Mutating a nanobody against the toxin HigB-2

We begin with a nanobody modelled against the toxin HigB-2, its three binding loops and part of its framework lying across the target's helices and strands. None of these binders has been made or tested, and every structure and binding effect is a prediction.

The starting design: QVQLVESGGGLVQAGGSLRLSCAASGSISNFFFIGWYRQAPGKQRELVAVILGDGAPGYADSVEGRSTISSDNAKNTVYLQLSSLKPEDTAVYYCNARARSKSGYTPSPEYWGQGTQVTVSS

The target: MLFIETHIFTEDVKELLNDDEYREFQQFMADNPDWGDVIQNTGGLRKIRWAARGKGKRGGVRVIYYHKVTESQIRLLLIYKKGVQDDLSEGDKRQLRALTEGW

Predicted structure:
């Protein structure tokens, strides 16, 4: 399984997960590439809620990613902590669809 | 609070080109999306182009092949190059950005510029 990170993801994951936690996340994704929920109208992006072992439900992160099955790739777009409201707006989905066209 | 200031609009003949600029008052690396929308008279505002933080671009069908979005992180500026302009490209063009939050707030703040007029004469 190949992991491809956006620059934003690369910067933010360093602030949110330590190295051991990120390795745990990558192993989970390699074993469960379709675990995240499909985000409607984004061209197949998924959102997963994940927390490292030993973290409570408040210690989790949200990851937006794409699983390119034909190339065994996971493309990691965004990572952030759970907020008060975590639904993407219709404008956000339209922007994501424009970005993912041709993936 | 981030401010977005558009420039580069104007009157141009059909077939011509313009480069629009969106200058941000803060680092553009703090955004998920930076993009351009437009609104023609009597129409709803529509997406034109968007760029994600790694420079990956996306385009609406109406401008694909006739537009290029790019960024200059050192200048905190995003550009929209429009070419082969048509009268139907006449609109107010708005810069838009969605901030990111590493500490877990979603939805993150969204910012809009005041717009720049593009008028394409036949």
């Amino acid at each position: 399984m190949l992991f491809i990170e956006t620059h934003i993801f690369t910067e933010d994951v360093k602030e949110l997960l330590n190295d051991d936690e990120y390795r745990e996340f990558q192993q989970f994704m390699a074993d469960n590439p379709d675990w995240g929920d499909v985000i409607q109208n984004t061209g197949g992006l998924r959102k997963i809620r994940w927390a490292a072992r030993g973290k409570g439900k408040r210690g989790g992160v949200r990851v937006i990613y794409y699983h390119k099955v034909t190339e065994s790739q996971i493309r990691l777009l965004l990572i952030y902590k759970k907020g008060v409201q975590d639904d993407l707006s219709e404008g956000d989905k339209r922007q994501l669809r424009a970005l993912t066209e041709g993936w | 609070q981030v401010q977005l200031v558009e420039s580069g609009g104007g009157l141009v003949q059909a077939g011509g080109s313009l480069r629009l600029s969106c200058a941000a008052s803060g680092s553009i690396s703090n955004f998920f999306f930076i993009g351009w929308y437009r609104q023609a008279p009597g129409k709803q505002r529509e997406l034109v182009a968007v760029i994600l933080g790694d420079g990956a671009p996306g385009y609406a069908d109406s401008v694909e092949g006739r537009s290029t979005i790019s960024s200059d992180n050192a200048k905190n500026t995003v550009y929209l190059q429009l070419s082969s302009l048509k009268p139907e490209d006449t609109a107010v063009y708005y810069c838009n950005a969605r901030a990111r939050s590493k500490s877990g707030y979603t939805p993150s703040p969204e910012y809009w510029g005041q717009g720049t007029q593009v008028t394409v004469s036949s």

Numbering runs sequentially along each chain, without an antibody scheme. In the binder's CDR1, F32 meets target L78, and F33 rests on the target helix carrying D92, Q95, L96 and L99. In CDR2, V50 and L52 also reach target L99, while D54 lies against target T6 and H7. From CDR3, R98 forms a salt bridge with target D92, and R100 with target E11 and D12. Each design is compared with the best so far, which we call the reference.

What happens with S103→W, at a CDR3 serine that only grazes target K81? The mutation is predicted to be harmless but no gain, so the reference stays. The tryptophan brushes target L16 and Y80, probably too lightly for its large ring to matter.

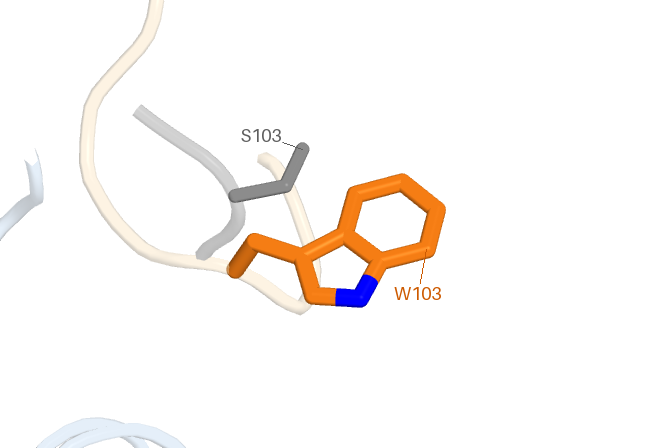
S103→W, with the old side chain gray and the new one orange; target residues, otherwise blue, are too distant to be drawn. In every panel, a dashed line is a polar contact in that particular model; the text follows the consensus of the predictions, so the two can differ.

What about V50→N with N96→Y? The valine sits against target Q95 and L99, and binder N96 hydrogen-bonds to that same glutamine. Together they are predicted to be harmful. N50 bonds to the backbone of target Q95 but leaves L99, while Y96 touches the glutamine without a hydrogen bond. Either loss could be responsible.

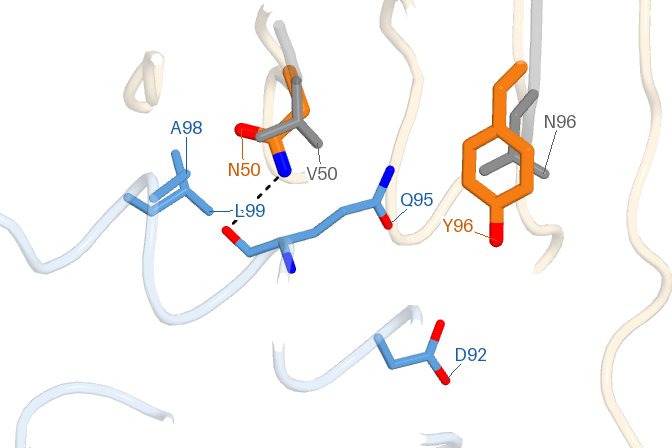
V50→N and N96→Y beside target D92, Q95, A98 and L99.

How does the binder take L52→P and G104→V? The leucine contacts target L77 and L99, and the CDR3 glycine skims target K81. This pair is predicted to be very harmful, and the binder can no longer be placed reliably. Proline may distort CDR2 while removing a hydrophobic contact, or valine may restrict CDR3.

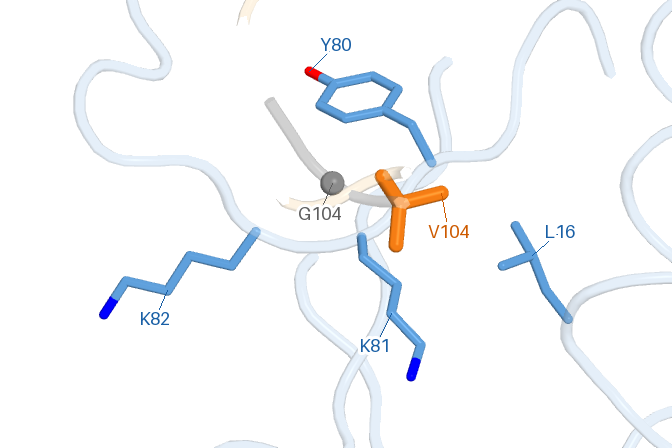
G104→V laid onto the reference pose, with target L16, Y80, K81 and K82.

Binder S103 and G104 both lie at the fringe of target K81, so what do S103→D and G104→N do? The change is predicted to be harmless, and the reference stands. N104 settles against the lysine, but D103 finds no lasting partner. An opposite charge nearby does not guarantee a salt bridge.

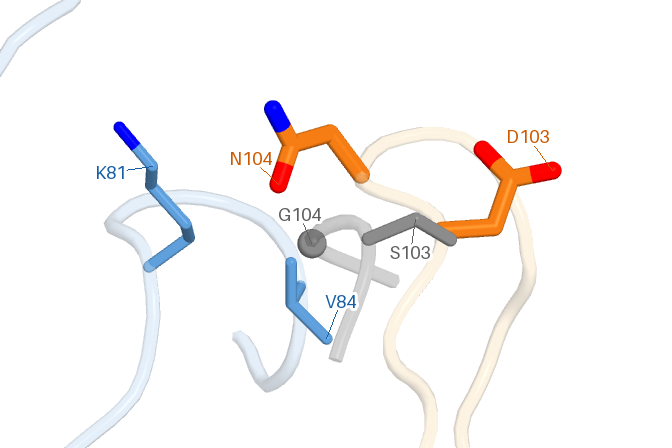
S103→D and G104→N near target K81 and V84, with the old binder laid onto the new pose.

What if F32→L, at the ring touching target L78, accompanies S103→Y, at the serine grazing target K81? The result is predicted to be neutral, and neither is kept. L32 still reaches target L78, while Y103 leans on target K81 and forms a backbone hydrogen bond with G83. Leucine seems able to supply the hydrophobic contact here.

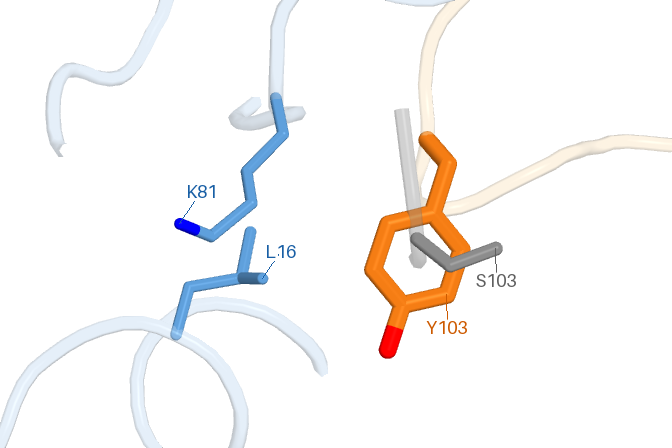
S103→Y with target L16 and K81.

And if S103→Y, beside target K81, comes with P107→Q, at a CDR3 proline resting on target Q85? This combination is predicted to be helpful and becomes the reference. Q107 meets target G83 and hydrogen-bonds to the backbone of V84, while Y103 only brushes the lysine. The new bond or a freer loop may explain the gain, though neither mutation is tried alone.

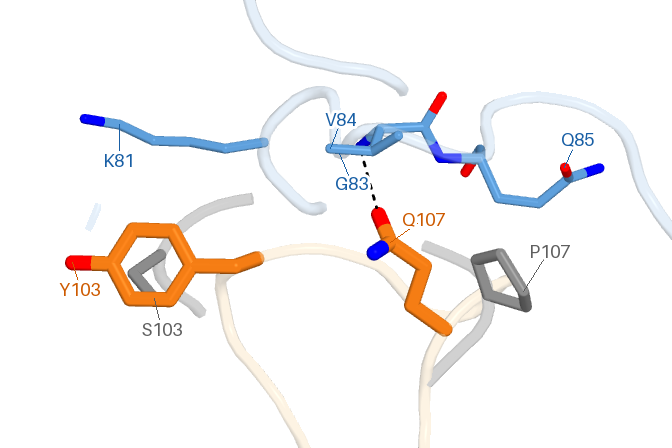
P107→Q and S103→Y among target K81, G83, V84 and Q85.

What comes of R98→W, at the arginine paired with target D92? It is predicted to be harmful. The tryptophan lies against target L88, D92 and L96, but the salt bridge is gone, the binder shifts, and its L52 leaves target T6 and I8. Added bulk appears a poor trade for the charge pair.

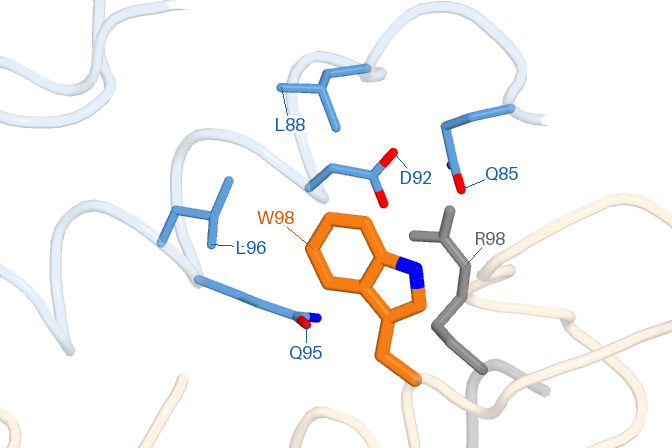
R98→W with target L88, D92, Q95 and L96.

How about Y105→F and T106→Y in CDR3? The old tyrosine nestles among target L78, Y80, L88 and D92 and hydrogen-bonds to Q95. The threonine touches target D86 and L88 and bonds to the backbone of Q85. These mutations are predicted to be helpful, and both join the reference. F105 keeps the ring's neighbours, and Y106 covers target V84 and Q85. The old hydrogen bonds disappear, as does that of binder Q107, so aromatic packing may count for more here.

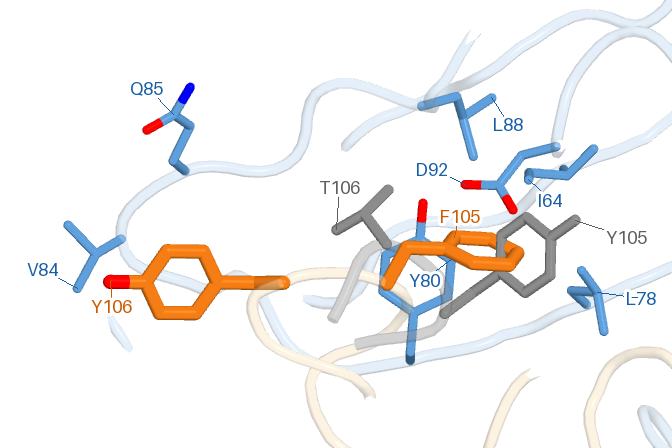
Y105→F and T106→Y against target L78, Y80, V84, Q85, L88 and D92.

Binder Y59, in CDR2, only just reaches target A98 and E101. What would you expect of Y59→W? The larger ring is predicted to be harmful. W59 gains a backbone hydrogen bond with target A98, so the contacts do not explain the setback.

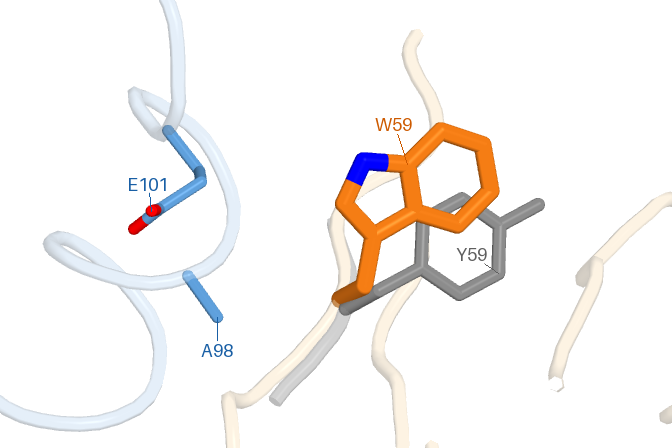
Y59→W beside target A98 and E101.

What follows from P57→N and Y103→D, where the CDR2 proline skims target L99 and the tyrosine rests on target K81? The effect is predicted to be strongly harmful. N57 has only faint contact with target A98 and L99, and D103 with target K81, K82 and G83. Losing the proline's rigidity or the tyrosine's packing could each contribute.

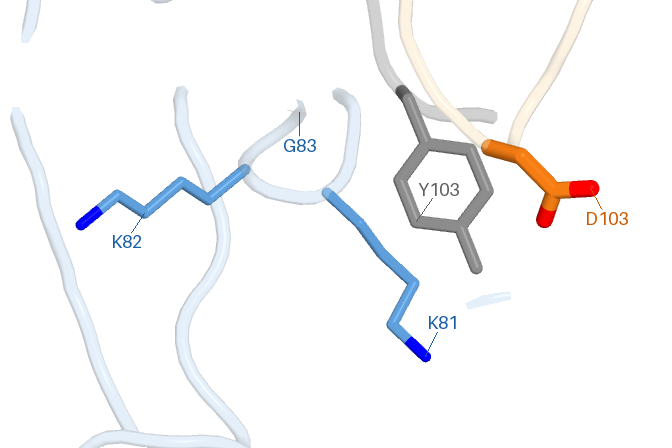
Y103→D near target K81, K82 and G83.

What does Y103→T do alone, at that same ring against target K81? It is predicted to be harmful. Threonine hardly reaches the lysine, and binder F105 loses contact with target D92. The tyrosine seems useful in the present loop, although this position looked indifferent in the starting design.

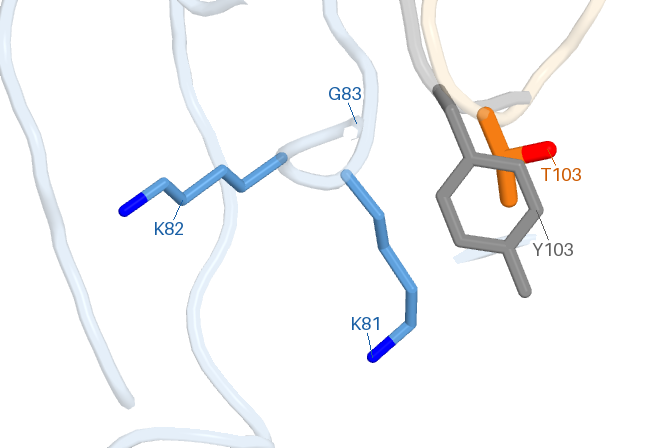
Y103→T near target K81, K82 and G83.

Binder F32 and L52 both touch target I8 and L78, and the leucine also reaches target T6 and L99. How do F32→H and L52→T fare? They are predicted to be very harmful. H32 gains a hydrogen bond to target D12, but both residues leave target L78 and the pose moves. Polar side chains probably suit this greasy patch poorly, though we cannot divide the blame.

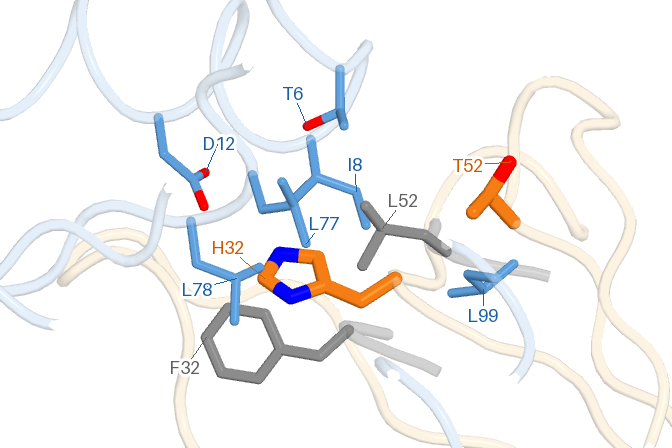
F32→H and L52→T with target T6, I8, D12, L77, L78 and L99.

What of K102→R with Y106→T? The CDR3 lysine shares a backbone hydrogen bond with target K81, and the tyrosine covers target V84 and Q85. This pairing is predicted to be harmful. R102 keeps the backbone bond, while T106 touches target Y80, D86, D87 and L88 and bonds to the backbone of Q85. Those contacts offer no clear cause, though the binder may miss the aromatic ring.

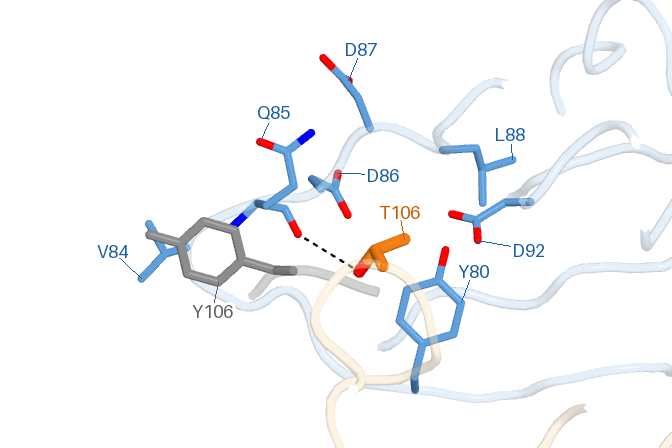
Y106→T among target Y80, V84, Q85, D86, D87 and L88.

Binder G55, in CDR2, has no stable contact with the target. What does G55→L bring? It is predicted to be helpful, and this design becomes the reference. The leucine fits against the target's T6, L77 and W103, and neighbouring binder D54 gains a hydrogen bond to the backbone of target H7. Covering more hydrophobic surface is the likely benefit.

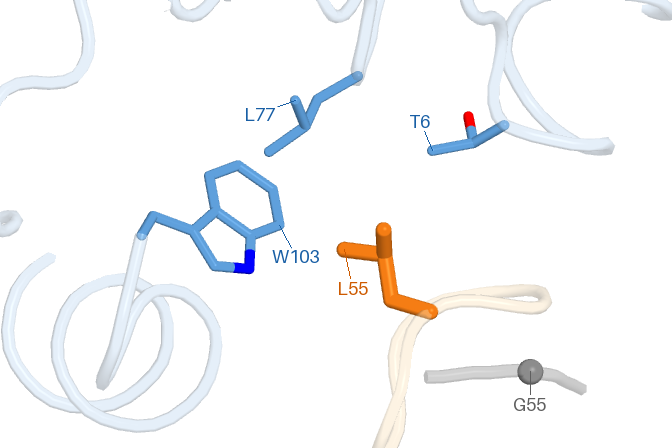
G55→L with target T6, L77 and W103, the old binder laid onto the new pose.

Where do F32→T and Y59→W lead, given that the phenylalanine contacts target I8 and L78 and the tyrosine grazes target A98? They are predicted to be harmful. T32 holds target L78 but loses I8, and W59 remains peripheral. The smaller side chain at 32 may be costly, but Y59→W was already unfavourable alone.

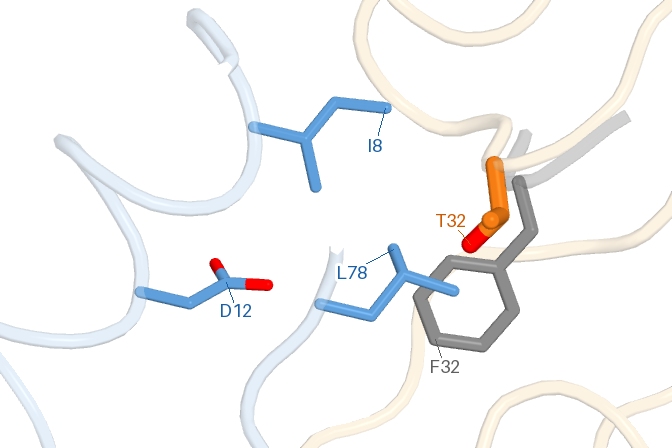
F32→T beside target I8, D12 and L78.

What happens with F33→V and L55→I? The phenylalanine spans target D92, Q95, L96 and L99, and the leucine meets target T6, L77 and W103. The pair is predicted to be severely harmful. V33 scarcely reaches target Q95, while I55 trades target W103 for L99. Valine is probably too short to cover the helix, although the isoleucine may share the blame.

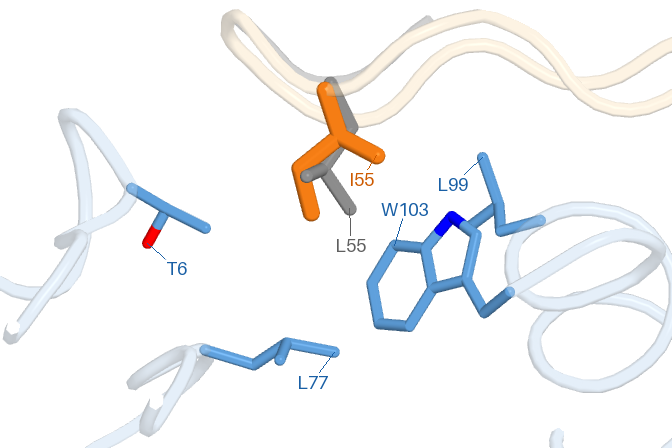
L55→I with target T6, L77, L99 and W103.

How does P57→R turn out, at the proline just brushing target L99? This single mutation is predicted to be very harmful. Arginine touches that leucine just as lightly, but binder D54 loses its bond to the backbone of target H7, and binder F33 leaves target D92. The proline may work indirectly, by holding CDR2 in shape.

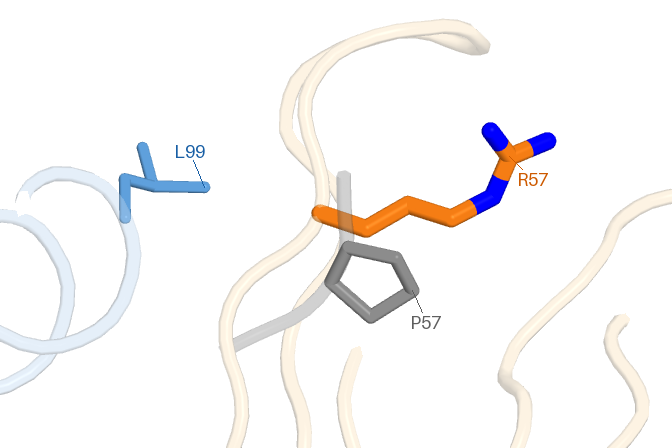
P57→R beside target L99.

What do we get from L55→G and G104→N, with the leucine against target T6, L77 and W103 and the glycine skimming target Y80? The change is predicted to be strongly harmful. N104 gains closer contact with target Y80, but G55 has no steady partner. Losing the leucine is the likelier cause, since adding it helped and G104→N appeared earlier in a neutral pair.

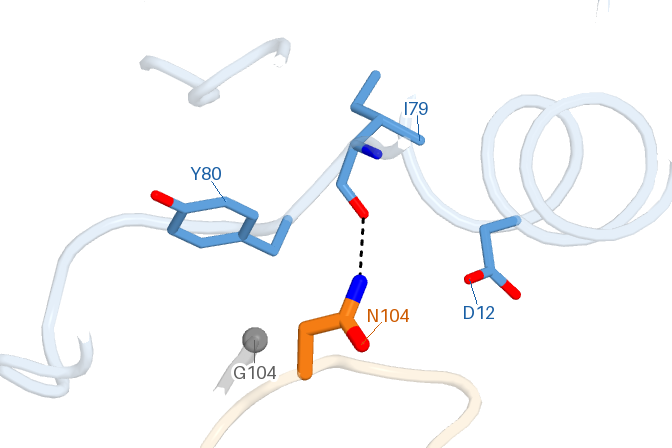
G104→N near target D12, I79 and Y80.

The best design overall thus carries G55→L, S103→Y, Y105→F, T106→Y and P107→Q. It is predicted to be far better than the start, and its interface is modelled with confidence.

Its sequence: QVQLVESGGGLVQAGGSLRLSCAASGSISNFFFIGWYRQAPGKQRELVAVILGDLAPGYADSVEGRSTISSDNAKNTVYLQLSSLKPEDTAVYYCNARARSKYGFYQSPEYWGQGTQVTVSS

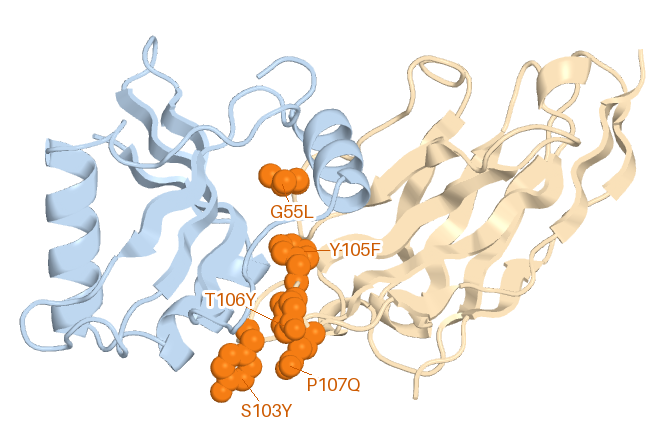
The final complex, with the target pale blue, the binder pale orange and the side chains that differ from the start as orange spheres.

So what does HigB-2 want from a binder? The predictions favor hydrophobic cover over target I8, L77, L78, L96 and L99. On the binder, that means a large ring at 33, phenylalanine or perhaps leucine at 32, valine at 50, leucine at 52, and a leucine at 55 that reaches the target's W103. They also favor arginines at binder 98 and 100 facing target D92, E11 and D12, although 100 was never varied. Further along CDR3, the preferred combination is Y103 against target K81, F105 against target L78 and L88, and Y106 over target V84 and Q85.

The predictions argue against making the hydrophobic contacts small or polar, even for a new hydrogen bond, and against trading the salt bridge of binder R98 for bulk. They also discourage tryptophan at binder 59 and replacing binder P57, which seems to matter despite hardly meeting the target.